# An antibody interface on a CopG family transcriptional regulator

The surface covered by this antibody Fv is a largely helical face of a CopG family transcriptional regulator from Cyanophyceae. Aromatic and aliphatic side chains lie among amides and numerous acidic groups, so the face offers both hydrophobic packing and polar partners.

Target sequence: MKQSTKNALNRAYVSLQRIVNELYREVDKAVDNGDYADVSLLEARAERLFEEAEAIIVVIAEQENGR

Starting Fv: VH: EVQLVQSGAEVKKPGSSVKVSCKASGYTFNRYAISWVRQAPGQGLEWMGEIIPALDITYYAQKFQGRVTITADESTSTAYMELSSLRSEDTAVYYCARKARPTLPDADYWGQGTLVTVSS VL: NFMLTQPHSVSESPGKTVTISCTRSSGNIRAKFLQWYQQRPGSAPTTVIYRGSDRPSGVPDRFSGSIDSSSNSASLTISGLKTEDEADYYCQSYDFDRRSMVFGGGTKLTVL

Predicted structure:
């Protein structure tokens, strides 16, 4: 894998983690307001994006280990 | 089986540095984050920082920023934690721990611990 | 950032049930990011509960975890207490802003 591709994936990982953090802050606000439908919606999206961020690590590891 | 084997106990003088190693085996090393956690005698667990080897990204607890350096050598499947400007309050057992997921939220395997004693 | 507060110690007789609390100071406690570790003297911690209520393979079902959103707290419950359960117990959560593990102060369980 080219270093430039790895650098782009690293930036993508950092950006996704920032977005996940923002969504969990919105979950806290929704809990505080009793908006439990919004809690469920926000948590589901945050979990999906967290999983995509973790998948970046897996992809980089597979490419560097030859898989 | 997953194992994390740490370097032996050390006795250090104030103002010096210590570098603790954590050799991993039984899994794909660069796929999981390694956290460092310490425990002073009779005290609780304190997170120091972590490394994500595949990304070569490190995160540090604010308390240790500037004094701690965490690195990984993928060729030897070994993580390192170096703590500088040692003081007597840095006397603790230092643990490495592998995260159950690449970055969050839970550690699923721990090293045996490394006692670092800082005394004059 | 936030703190996790645990009672310093709890005690109970063999065969009985004990509950150890873990209260989060700010922000909402989340099951998906809440673990419990057991630490016996001289040993590294081991996970007894993860994601608020899940047990790793090999952990007896007399260990259980729960979340109470109204009190912003988690609980570790150990039923059928055995002398081997005598240990320190730590709750742990995650600070997204600092990307850090946050540990409670720990609870010493004594089985009388």
């Amino acid at each position: 894998m080219k270093q430039s591709t790895k650098n782009a994936l690293n930036r993508a990982y950092v950006s996704l983690q920032r977005i996940v953090n923002e969504l969990y802050r919105e979950v806290d606000k929704a809990v505080d307001n009793g908006d439990y439908a919004d809690v469920s919606l926000l948590e589901a999206r945050a979990e999906r994006l967290f999983e995509e961020a973790e998948a970046i690590i897996v992809v980089i590891a597979e490419q560097e280990n030859g898989r | 089986e997953v194992q994390l084997v740490q370097s032996g106990a050390e006795v250090k003088k104030p103002g010096s540095s210590v570098k603790v190693s954590c050799k991993a085996s039984g899994y794909t090393f660069n796929r999981y984050a390694i956290s460092w956690v310490r425990q002073a005698p009779g005290q609780g667990l304190e997170w120091m920082g972590e490394i994500i080897p595949a990304l070569d990204i490190t995160y540090y607890a604010q308390k240790f920023q500037g004094r701690v350096t965490i690195t990984a050598d993928e060729s030897t499947s070994t993580a390192y934690m170096e703590l500088s400007s040692l003081r007597s309050e840095d006397t603790a057992v230092y643990y490495c721990a592998r995260k159950a997921r690449p970055t969050l939220p839970d550690a699923d395997y721990w090293g045996q611990g490394t006692l670092v004693t800082v005394s004059s | 950032n936030f703190m996790l507060t645990q009672p310093h110690s709890v005690s109970e007789s063999p065969g009985k049930t004990v509950t150890i609390s873990c209260t989060r100071s700010s922000g909402n406690i989340r099951a998906k990011f809440l673990q419990w570790y057991q630490q016996r003297p001289g040993s590294a911690p081991t996970t007894v509960i993860y994601r608020g209520s899940d047990r790793p393979s090999g952990v007896p079902d007399r260990f259980s975890g729960s979340i109470d959103s109204s009190s912003n707290s988690a609980s570790l419950t150990i039923s059928g207490l055995k002398t081997e359960d005598e240990a320190d117990y730590y709750c742990q959560s995650y600070d997204f802003d600092r990307r850090s593990m946050v540990f409670g102060g720990g609870t010493k369980l004594t089985v009388l």

All structures and outcomes described here are computational predictions, with no binding measurements behind them. Residues are numbered sequentially along each chain, not by an antibody convention. Binder residues are labelled heavy or light, and all others belong to the target. Each variant is compared with the parent sequence, meaning the best design up to that point.

## CDR-H2 and the light chain's polar contacts

The mutation I to F at position 52 of the heavy chain, in CDR-H2, is predicted to disfavor binding. The isoleucine rests against both Y13 and I57 of the target, whereas phenylalanine keeps only target I57. Heavy T103 gains contact with F50, but light K32 loses its salt bridge to E47 and light R99 its hydrogen bonds to Y13 and Q17. The larger, flat ring may fit this site poorly and shift the Fv enough to disturb the light chain. The parent sequence keeps isoleucine.

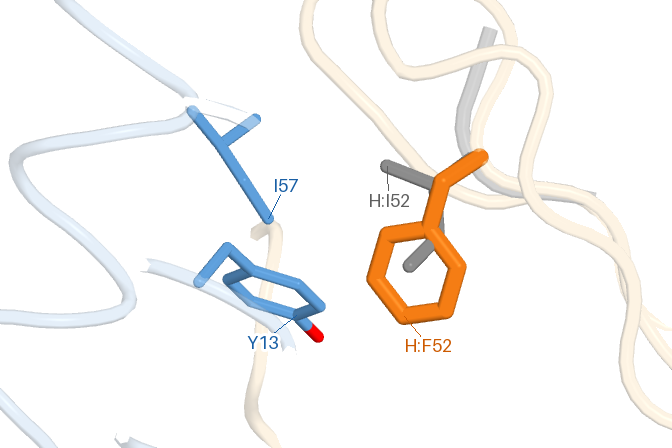
Heavy I to F at position 52, with the old side chain in gray, the new one in orange, and target Y13 and I57 in blue. These views use one predicted model apiece and draw its polar contacts as dashes; some don't hold up in repeat predictions, and the text doesn't count them.

In a word, the predicted effect of G to K at position 27 of the light chain is neutral. This CDR-L1 glycine only grazes D28, while lysine lies against it without forming a salt bridge. Placing opposite charges near each other seems insufficient here, and the mutation is not retained.

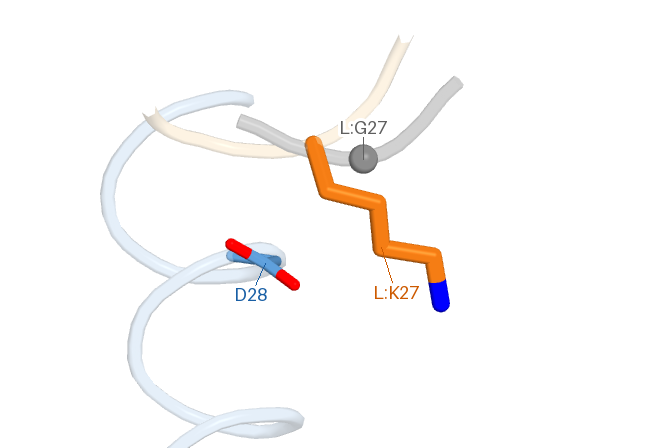
Light G to K at position 27, beside target D28.

For D to G at position 97 of the light chain, in CDR-L3, the computed verdict is that binding is essentially unaffected. The aspartate's salt bridge to R25 disappears, and the glycine backbone forms a hydrogen bond with N21. Either the new bond compensates or the ion pair contributes little. Aspartate stays in the parent sequence.

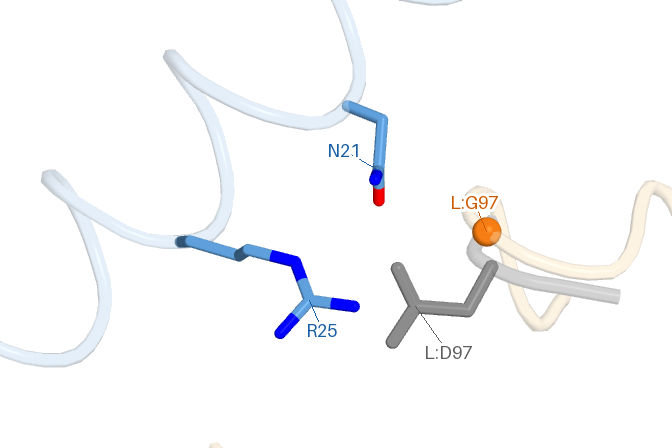
Light D to G at position 97, with target N21 and R25.

## CDR-H3 and the surface around target F50

The variant carrying P to L at position 102 of the heavy chain gains predicted affinity. Proline at this CDR-H3 position contacts E54 and I57 of the target. Leucine instead lies against F50 and E51 and makes a backbone hydrogen bond to E54, while neighboring heavy T103 also reaches E51.

Replacing proline frees the backbone from its ring and restores an amide hydrogen, and leucine offers a longer nonpolar side chain suited to an aromatic neighbor. Both features may contribute, though this variant cannot separate them. The mutation enters the parent sequence.

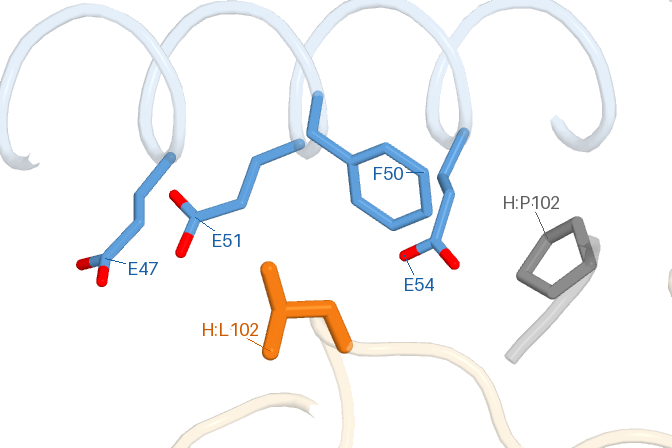
Heavy P to L at position 102, with the old binder superimposed on the new pose beside target E47, F50, E51 and E54.

The mutation K to F at position 32 of the light chain, in CDR-L1, has a neutral influence on modelled binding. Phenylalanine gives up the salt bridge to E47, still touches that residue, and adds packing against F50. Meanwhile, heavy L102 loses contact with F50, heavy A54 with A61, and heavy L55 with I60. The new aromatic contact appears to be offset by these losses, and lysine is kept.

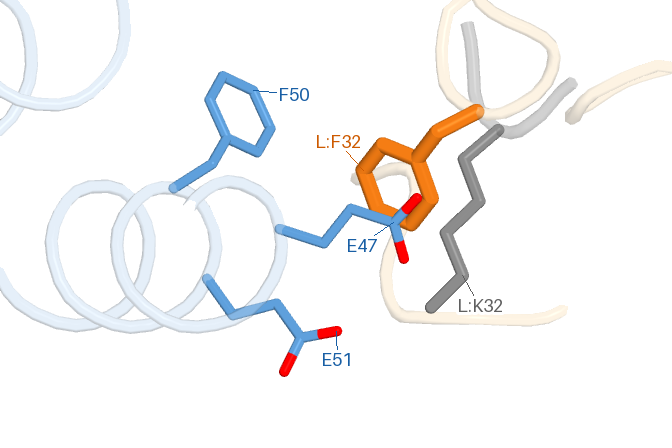
Light K to F at position 32, with target E47, F50 and E51.

Put briefly, predicted binding is better with A to G at position 107 of the heavy chain. Neither residue at this CDR-H3 position makes a persistent contact with the target, so the contacts do not explain the gain. Glycine permits backbone angles that are unfavorable for alanine and might help the loop settle into its bound shape. The mutation is carried forward.

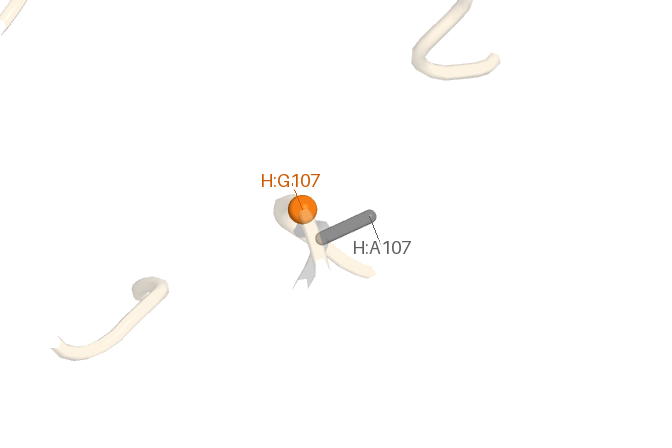
Heavy A to G at position 107, with no target residue near enough to be drawn.

For L to D at position 104 of the heavy chain, the computed result is improved binding. Neither side chain engages the target steadily, but elsewhere in CDR-H3, heavy R101 now meets V58 and heavy L102 extends its packing to E47. The benefit is therefore probably indirect: aspartate may suit a solvent-facing position or favor a loop shape that presents its neighbors better. This variant becomes the parent sequence.

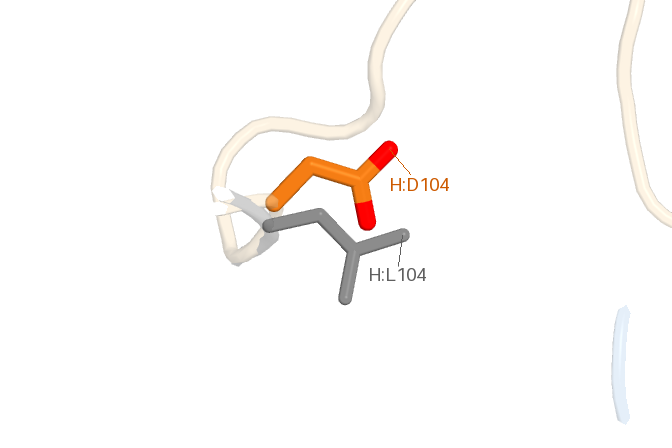
Heavy L to D at position 104, with no target residue within drawing range.

## Contacts along the target from Y13 to E43

The variant with D to W at position 97 of the light chain roughly keeps its predicted affinity. In the current parent sequence, aspartate hydrogen bonds to N21 through both backbone and side chain and pairs with R25. Tryptophan preserves the backbone bond and replaces the side chain's polar interactions with packing against N21. Heavy I57 gains contact with Y13, while heavy A54 loses its backbone hydrogen bond to K6. The added bulk brings no apparent net benefit and is not adopted.

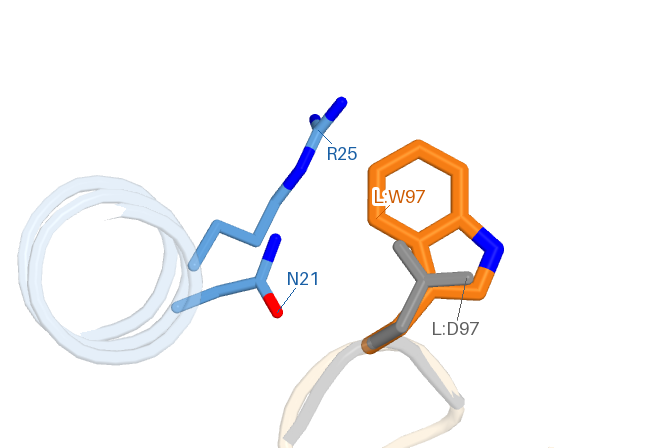
Light D to W at position 97, with target N21 and R25.

Within CDR-H2, I to L at position 57 of the heavy chain is expected to have little influence on binding. Isoleucine only brushes Y13 and V14, whereas leucine settles against Y13. Across the interface, light N28 loses a hydrogen bond to E43. The two similar aliphatic side chains seem about equally suitable, and isoleucine remains.

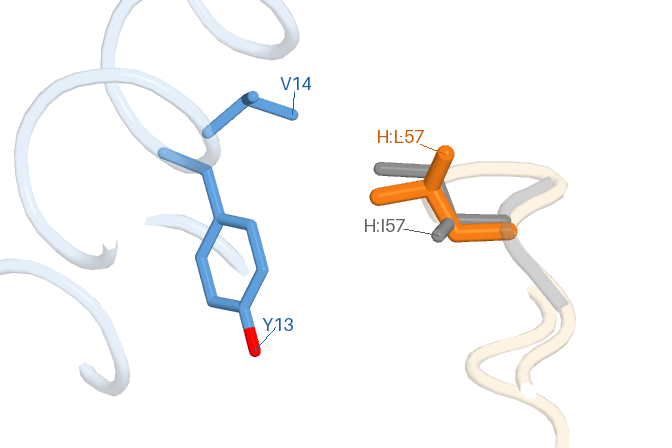
Heavy I to L at position 57, with target Y13 and V14.

Neutral best describes the prediction for I to Y at position 29 of the light chain. This CDR-L1 isoleucine makes only glancing contact with E43, and tyrosine finds no stable partner. Adjacent light N28 trades its hydrogen bond to E43 for one to D28, plausibly an even exchange between carboxylates. The parent sequence is unchanged.

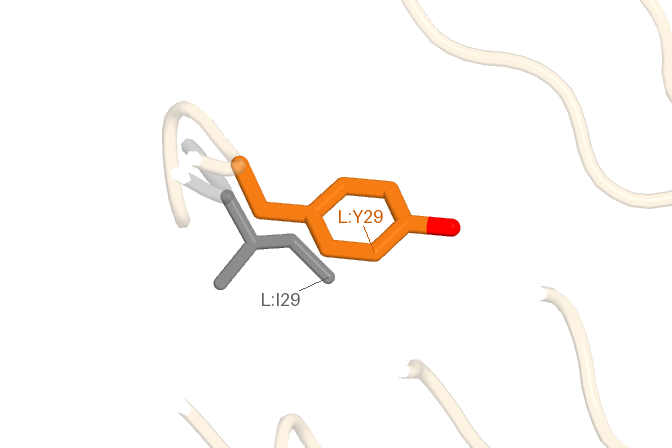
Light I to Y at position 29, with no target residue close enough to appear.

With R to N at position 99 of the light chain, the conclusion is that modelled binding is largely unaffected. The CDR-L3 arginine hydrogen bonds to Y13 and Q17 and lies along Q17, which the shorter asparagine scarcely reaches. A new hydrogen bond from heavy T28 to R67 and packing of heavy I57 against Y13 may make up the difference. Arginine is retained.

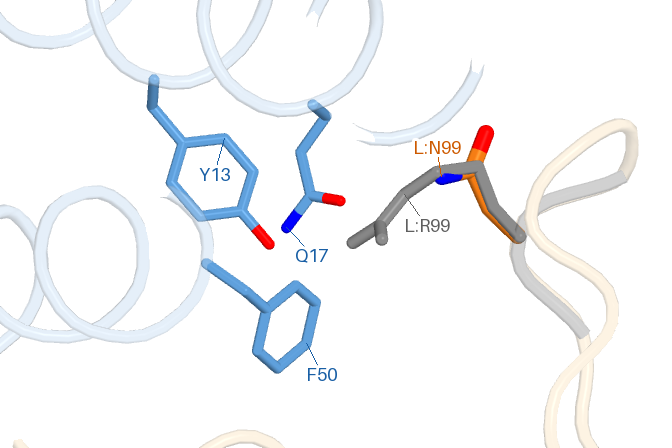
Light R to N at position 99, with target Y13, Q17 and F50.

The variant bearing F to G at position 96 of the light chain maintains about the same computed affinity. The CDR-L3 ring spans V20, N21, Y24 and F50, while glycine offers only a backbone hydrogen bond to N21. Also lost are the packing of heavy L102 against E47 and the side-chain hydrogen bonds from light D97 to N21 and light R99 to Q17. The contacts do not account for this tolerance. Phenylalanine stays.

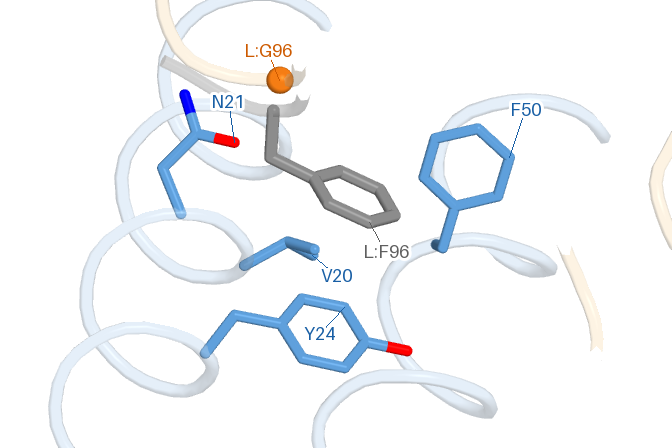
Light F to G at position 96, with target V20, N21, Y24 and F50.

## Charged side chains in CDR-H1 and CDR-L3

In CDR-H1, R to K at position 31 of the heavy chain has a neutral predicted effect on binding. Both residues contact A61 and form a salt bridge with E62, which probably explains their equivalence. Lysine adds packing against E62 but also brings its positive charge near that of target R67. The mutation is not carried forward.

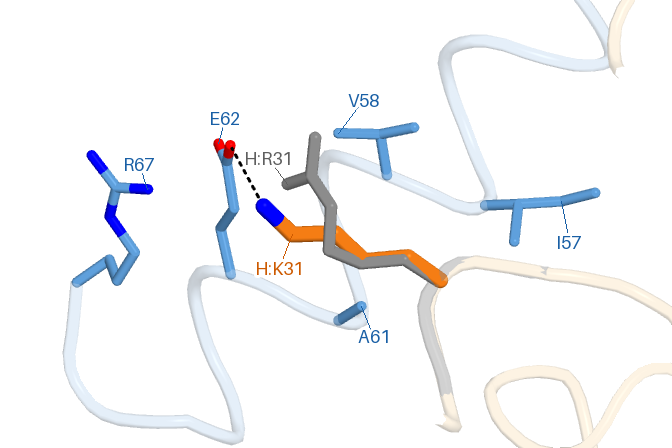
Heavy R to K at position 31, with target I57, V58, A61, E62 and R67.

In short, Y to R at position 94 of the light chain is computed to be neutral. The CDR-L3 tyrosine has no lasting target contact, whereas arginine reaches F50. Around it, light F96 exchanges packing against N21 for a backbone hydrogen bond, light D97 loses its side-chain bond to N21, and light R99 loses its bond to Q17. Gains and losses within the loop appear to cancel, and tyrosine is kept.

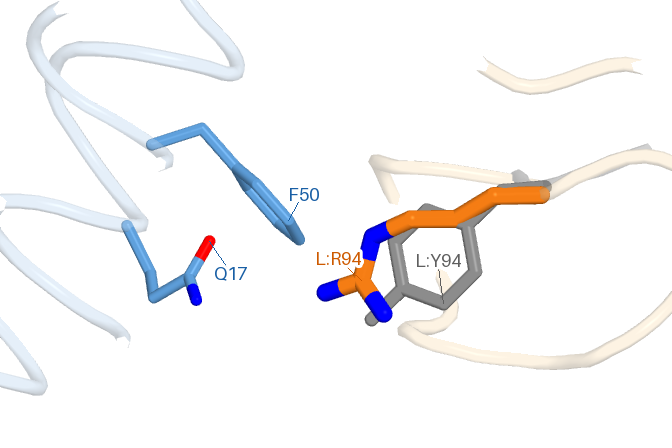
Light Y to R at position 94, with target Q17 and F50.

For D to E at position 97 of the light chain, the net prediction is essentially unchanged binding. Glutamate keeps the backbone hydrogen bond to N21 and the salt bridge to R25 but lacks the side-chain bond to N21. Since glycine and tryptophan are also tolerated, neither charge nor size seems decisive here. The parent sequence keeps aspartate.

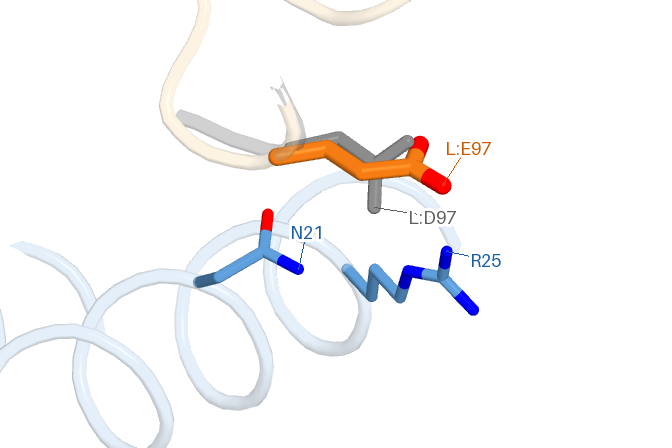
Light D to E at position 97, with target N21 and R25.

## The interface as a whole

The best design combines three heavy chain mutations, P to L at position 102, L to D at position 104 and A to G at position 107, and is predicted to bind far better than the starting Fv.

Its sequence is: VH: EVQLVQSGAEVKKPGSSVKVSCKASGYTFNRYAISWVRQAPGQGLEWMGEIIPALDITYYAQKFQGRVTITADESTSTAYMELSSLRSEDTAVYYCARKARLTDPDGDYWGQGTLVTVSS VL: NFMLTQPHSVSESPGKTVTISCTRSSGNIRAKFLQWYQQRPGSAPTTVIYRGSDRPSGVPDRFSGSIDSSSNSASLTISGLKTEDEADYYCQSYDFDRRSMVFGGGTKLTVL

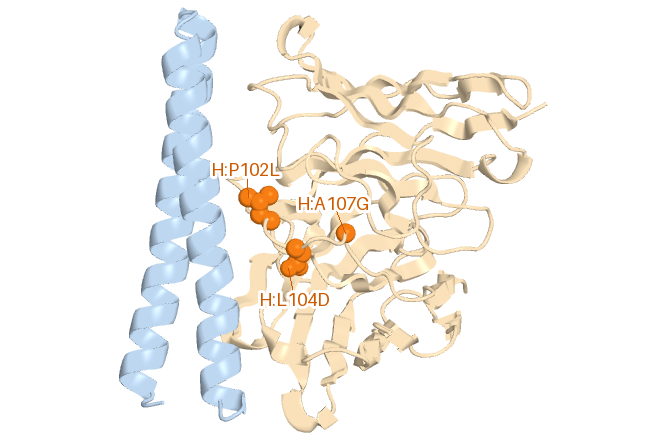
The whole final complex, with the target in pale blue, the binder in pale orange, and side chains that differ from the start as orange spheres.

Against this target, the predictions favor a CDR-H3 that lies closely against E47, F50, E51, E54 and V58. Heavy L102 suits this surface, offering a nonpolar side chain and a backbone available for hydrogen bonding. Aspartate at heavy 104 and glycine at heavy 107 appear to help indirectly. In CDR-H2, aliphatic heavy I52 and heavy L55 cover target Y13 and I57.

The modelled interface also rests on heavy N30 bonding to N65, light N28 and light R30 engaging D28, and light F33 lying against Y24 and F50, although no variant tests these positions or heavy L55. CDR-L3 contacts the target extensively, yet tolerates each single mutation examined.

The predictions argue against phenylalanine at heavy 52 and against restoring proline at heavy 102, leucine at heavy 104 or alanine at heavy 107. They show no reward for extra bulk or positive charge at the light chain positions tried. What they favor is well-fitted aliphatic packing from the heavy chain, supported by loop residues that need not touch the target themselves.